The target is a RadC-like JAB domain-containing protein from Bacteroidota: MTASQTASQFKVTEVELVYRNKVHPSERVRINKSEIAYQVLKSTWNENRIGLVEEFKILLLDLRNNCLGISEIASGGMTMVSVDPALIYATALKAKANKIILAHNHPTAHLDPSEADIDLTNKLAQGGEILGLKVVEHIILSSHGYYSMADHGWIP

The starting design is a 68-residue minibinder: MSRRRKKLNEEDIELVIRILLVLVEEFGIDDPEDEAFRRVLNRFRRKQGADEEVIRRILEEVERRASQ

The site centers on a largely hydrophobic target helix bearing A86, L87, Y89, A90, T91, L93 and K94, beside another bearing G127, E129, I130 and L131. Loops add D84, K96, A97, G132 and L133. The binder's first helix lays L15, I19, V22, L23 and F27 across the region around target Y89 and A90, while its second covers target L93 and reaches toward I130.

All structures and outcomes here come from computation, and none has been measured. Mutations are always in the binder, and each variant is compared with the parent sequence, the best design up to that point.

## Variant 1

D12→N/E35→I has lower predicted affinity than the parent sequence. N12 rests against target I130, which D12 only grazes. On the second helix, I35 gives up the salt bridge from E35 to target K96 and hardly reaches that lysine. Removing a polar partner from K96 is a plausible cost, though the two mutations cannot be judged separately.

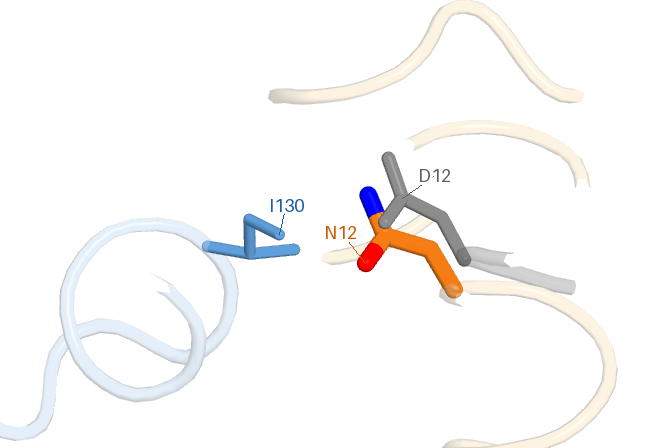
D12→N beside target I130, with the old side chain in gray, the new one in orange and target residues in blue. The close-ups each come from a single predicted structure, whose polar contacts are dashed; only those that persist from model to model count as bonds in the text.

## Variant 2

I19→R/F27→L is predicted to be very damaging. In the parent sequence, I19 sits among target A86, Y89, A90 and L131, and F27 covers target L17, A90, T91 and K94. The variant has no reliable docked structure, so its contacts are unknown. Arginine brings a long, charged chain into a nonpolar hollow and leucine offers less surface than a ring; either could be responsible.

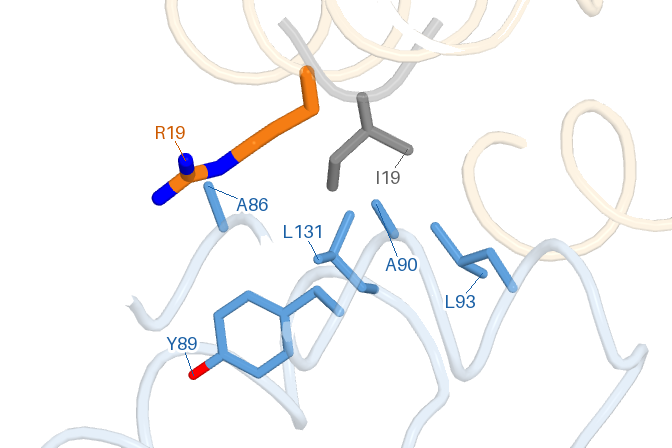
I19→R with target A86, Y89, A90, L93 and L131.

## Variant 3

R18→Q/R39→L underperforms in silico. Q18 loses the salt bridge to target D84. L39 still leans on target L93, but its hydrocarbon side chain cannot replace the hydrogen bonds from R39 to the backbone of target A97 and G132. Binder R43 shifts toward A97, abandoning its own bonds to target E129 and I130. With polar contacts lost on both helices, neither mutation can take the blame alone.

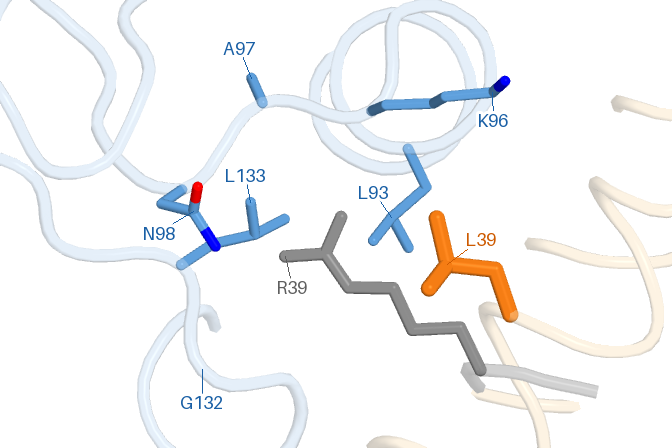
R39→L with target L93, K96, A97, N98, G132 and L133.

## Variant 4

F27→W/E35→K is predicted to bind far more weakly. The model cannot settle on a placement for this binder. Tryptophan may be too broad for the space F27 occupies by target A90, T91 and K94, and K35 puts a positive charge where E35 pairs with target K96. Crowding and repulsion are both reasonable guesses.

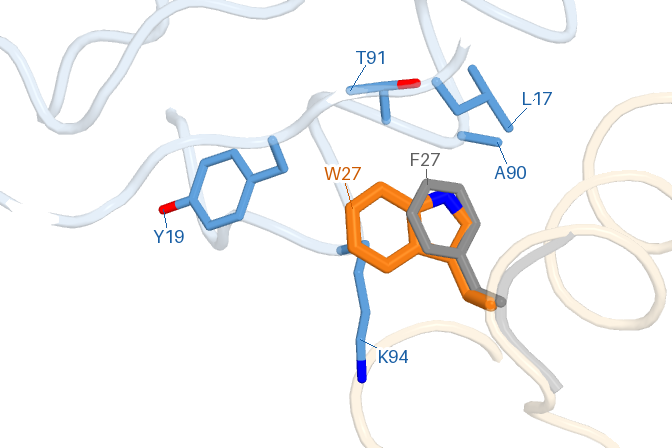
F27→W with target L17, Y19, A90, T91 and K94, the variant laid onto the earlier design's pose.

## Variant 5

With A36→M, predicted affinity is much lower. A36, on the second helix, presses its methyl group against target L93, and this mutation alone leaves the binder without a dependable pose. The likely explanation is space: where helices approach closely, a long side chain can push them apart even when it is suitably hydrophobic.

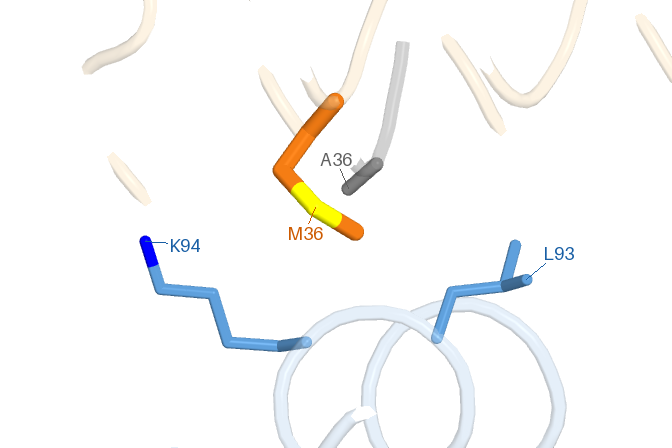
A36→M beside target L93 and K94.

## Variant 6

R43→Y/Q48→R underperforms badly in silico. R43 hydrogen-bonds to the backbone of target E129 and I130 and lies against L131 and G132. Y43 keeps the I130 bond and some packing but loses the E129 bond, while R48 largely withdraws from the I130 contact that Q48 makes. Binder R39 also lets go of target G132, suggesting a wider disturbance at this helix end.

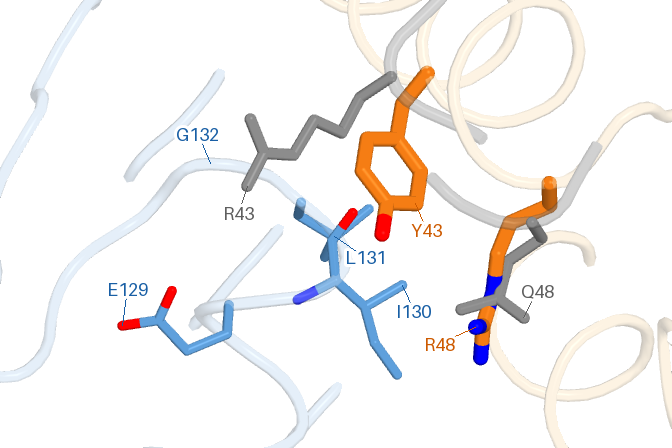
R43→Y/Q48→R with target E129, I130, L131 and G132.

## Variant 7

For R18→V, the predicted loss of affinity is large. Valine cannot form the salt bridge to target D84 and only brushes A86. Elsewhere, binder I19 loses contact with target A90, and binder R43 loses its bond to the backbone of target I130. The cost could come from the missing charge or from valine itself, which branches close to the backbone and suits helices poorly.

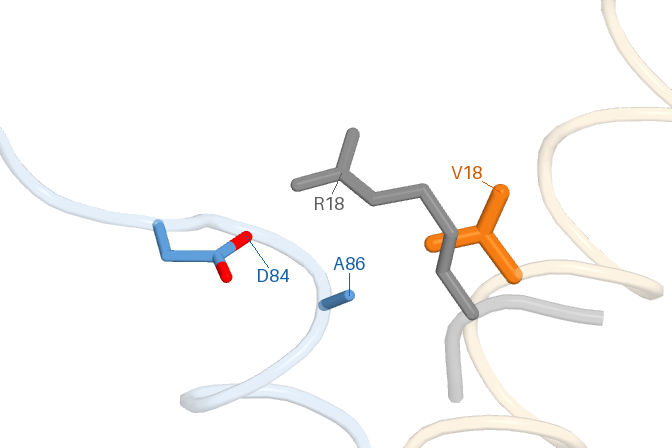
R18→V near target D84 and A86.

## Variant 8

R18→S is predicted to be tolerated, with affinity about unchanged. Serine also gives up target D84 and scarcely touches A86, so the salt bridge appears dispensable and its loss cannot by itself explain the valine result. Serine leaves the other contacts intact, perhaps because a small polar group fits this edge more easily, but the contacts at position 18 do not explain the difference. The parent sequence keeps R18.

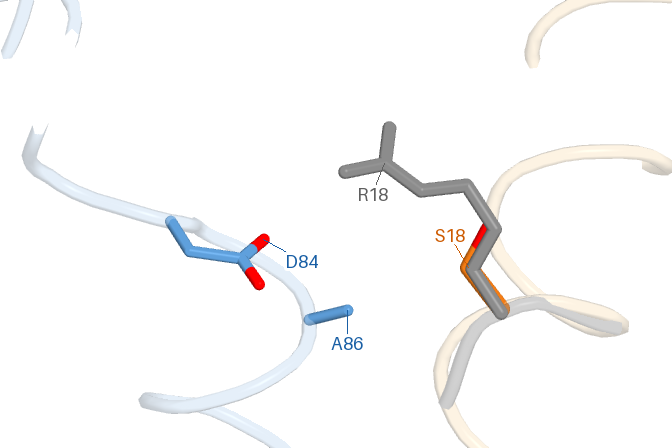
R18→S near target D84 and A86.

## Variant 9

L15→K/F27→L is predicted to bind much more weakly, and no convincing complex emerges. Lysine places a charge where L15 lies against the ring of target Y89, and leucine again removes the aromatic cover from target A90, T91 and K94. Both variants containing F27→L fare poorly, but each carries a newly charged residue too, so leucine's own effect stays uncertain.

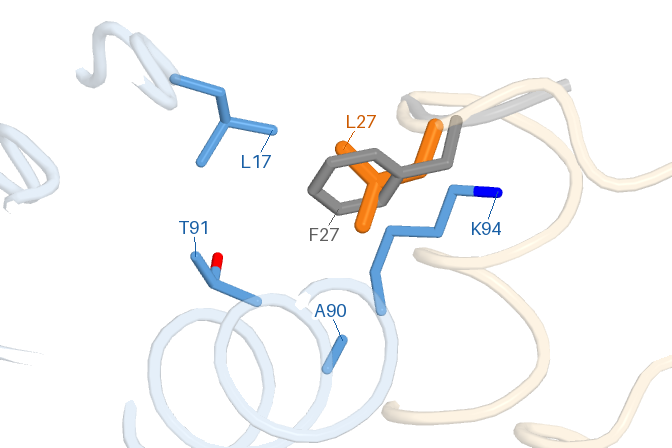
F27→L with target L17, A90, T91 and K94, the variant laid onto the earlier design's pose.

## Variant 10

R43→Y by itself is predicted to be severely damaging. This time Y43 bonds to the backbone of target E129, loses the bond to I130, and rests on I130, L131 and G132. Binder R39 again loses target G132. The tyrosine is therefore sufficient for a drop like that in variant 6. Helix ends expose backbone carbonyls, which arginine's charged, branched tip can probably satisfy better than a lone hydroxyl.

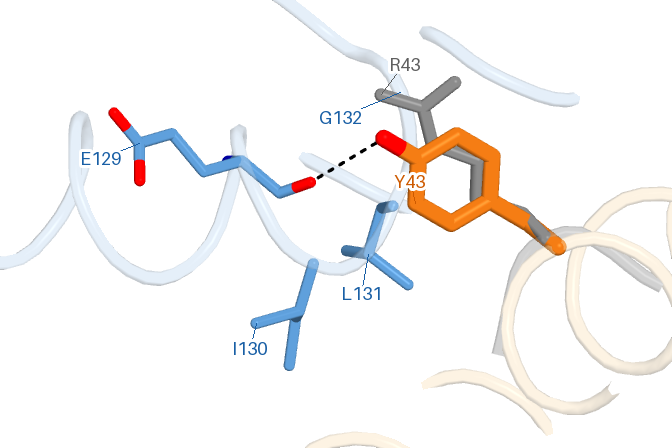
R43→Y with target E129, I130, L131 and G132, the old binder laid onto the new pose.

## Variant 11

E35→Q has higher predicted affinity. The salt bridge to target K96 disappears, but Q35 lies along that lysine and hydrogen-bonds to the backbone of target L93. Unlike glutamate, glutamine can donate a hydrogen bond to a carbonyl, which may be worth more than an exposed charge pair. The isoleucine in variant 1 offers neither interaction. This variant becomes the parent sequence.

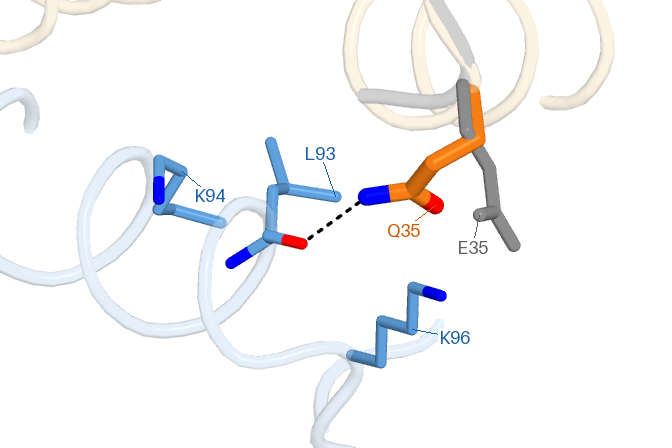
E35→Q with target L93, K94 and K96.

## Variant 12

I19→Y/L23→W falls far below the parent sequence in predicted affinity. I19 and L23 lie a turn apart on the first helix, and both touch target A90. With large rings at both positions, the model finds no trustworthy binding arrangement. Together they probably overfill the space over this small alanine, although either might be enough.

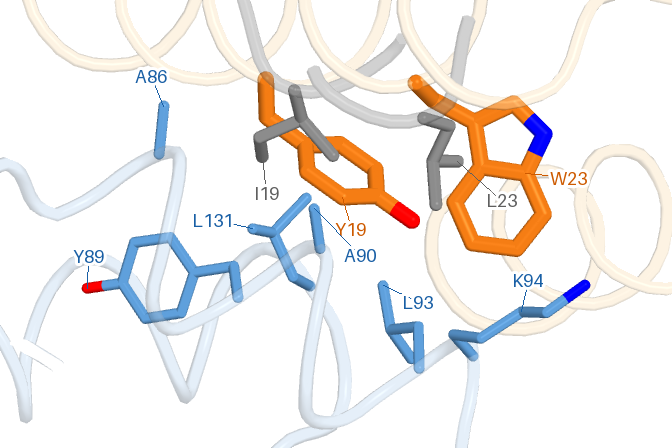
I19→Y/L23→W with target A86, Y89, A90, L93, K94 and L131.

## Variant 13

I19→T/F27→Y is predicted to bind more tightly. The smaller T19 releases target A86 but retains Y89, A90 and L131. Y27 preserves the ring's packing on target A90, T91 and K94 and adds a hydrogen bond to T91. Binder L15 now reaches target G127 and L131, and binder V40 also meets L131. Closer seating and the new bond could each contribute, and no variant separates them. Both mutations join Q35 in the parent sequence.

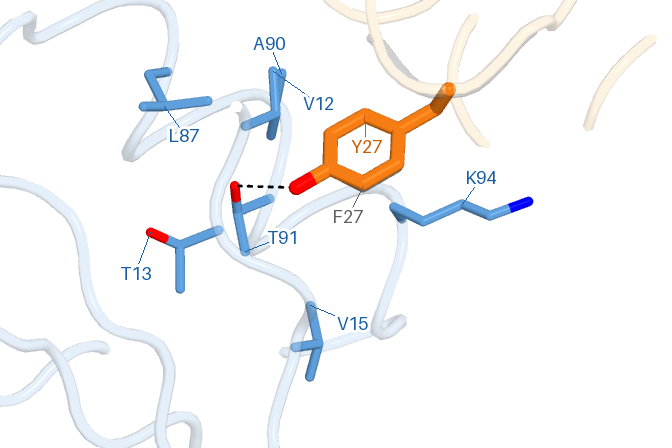
F27→Y with target V12, T13, V15, L87, A90, T91 and K94, the old binder laid onto the new pose.

## Variant 14

E25→R leaves predicted affinity essentially unchanged. Neither residue makes a lasting contact with the target from this spot on the first helix, which probably explains why even a charge reversal matters so little. E25 stays in the parent sequence.

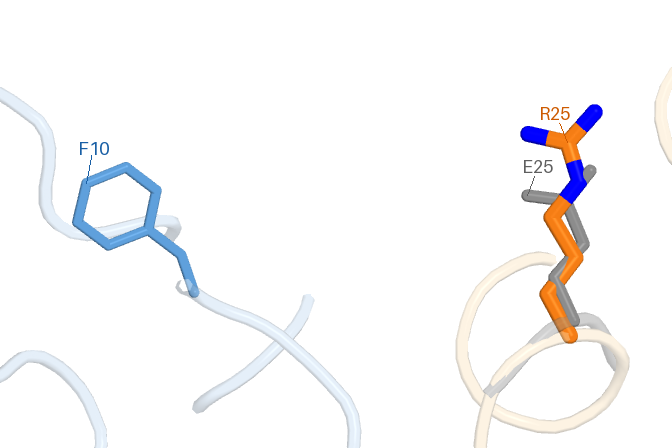
E25→R shown with target F10.

## Variant 15

E25→R/V40→T is predicted to bind more weakly. R25 again stays clear of the target, and its neutral result alone points to V40→T. V40 spans target L93 and L131, whereas T40 touches only L93. Binder L15 and T19 also lose L131, and Q35 loses its backbone bond to L93. Threonine has valine's shape, but its hydroxyl seems ill suited to lying between leucines.

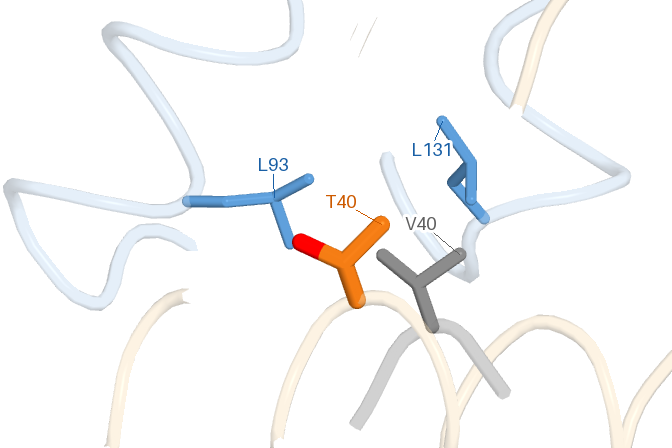
V40→T with target L93 and L131.

## Variant 16

A36→T is predicted to be tolerated, performing about as well as the parent sequence. T36 keeps the contact with target L93, although neighboring binder Q35 loses its hold on target L93 and K96. Set beside the methionine result, this suggests room for a short side chain but not a long one. A36 is retained.

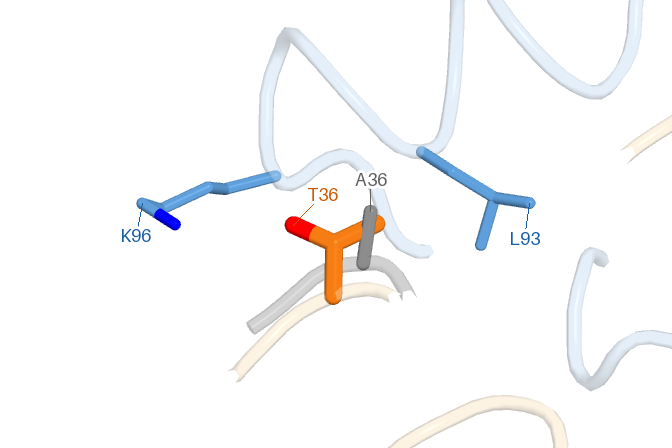
A36→T with target L93 and K96.

## Variant 17

E25→R/R39→L underperforms by a wide margin in silico. R25 remains out of contact and is neutral alone, making R39→L the likely cause. L39 touches target L93 and K96 but, as in variant 3, forfeits the backbone bonds to A97 and G132. Binder L15 and T19 also slip off target L131, and Q35 trades its L93 bond for one to K96. The new contacts apparently cannot make up for those lost.

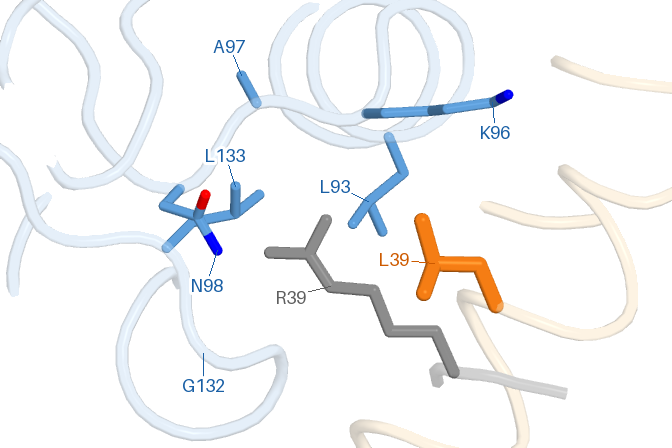
R39→L with target L93, K96, A97, N98, G132 and L133.

## What this target wants

The best design is variant 13, which carries I19→T/F27→Y/E35→Q: MSRRRKKLNEEDIELVIRTLLVLVEEYGIDDPEDQAFRRVLNRFRRKQGADEEVIRRILEEVERRASQ

Its predicted affinity is much higher than that of the starting design, and its interface is modelled with confidence.

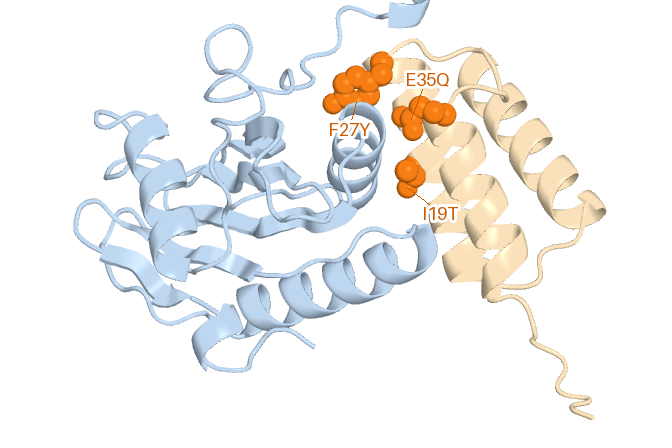
The whole final complex, with the target in pale blue, the binder in pale orange and side chains that differ from the start as orange spheres.

The predictions favor compact side chains over the target's hydrophobic center. Binder L15, T19, V22 and L23 cover the surface formed by target A86, L87, Y89, A90 and L131. On the second helix, position 36 suits alanine or threonine against target L93, and position 40 prefers nonpolar valine between L93 and L131. The best design pairs threonine at 19 with tyrosine at 27, whose ring packs while its hydroxyl can bond to target T91.

Around that center, the predictions favor hydrogen-bond donors that reach the target's backbone: binder Q35 to L93, R39 to A97 and G132, and R43 to E129 and I130. In the final model R43 also forms a salt bridge with target E129. The salt bridges from binder positions 18 and 35 appear replaceable, and position 25 accepts either charge.

The clearest things to avoid are methionine at 36, tyrosine at 43 and valine at 18, followed by leucine at 39 and threonine at 40. Positive charges at 15, 19 or 35, large rings at 19 and 23, and leucine or tryptophan at 27 also accompany steep predicted losses, though only ever alongside a second mutation.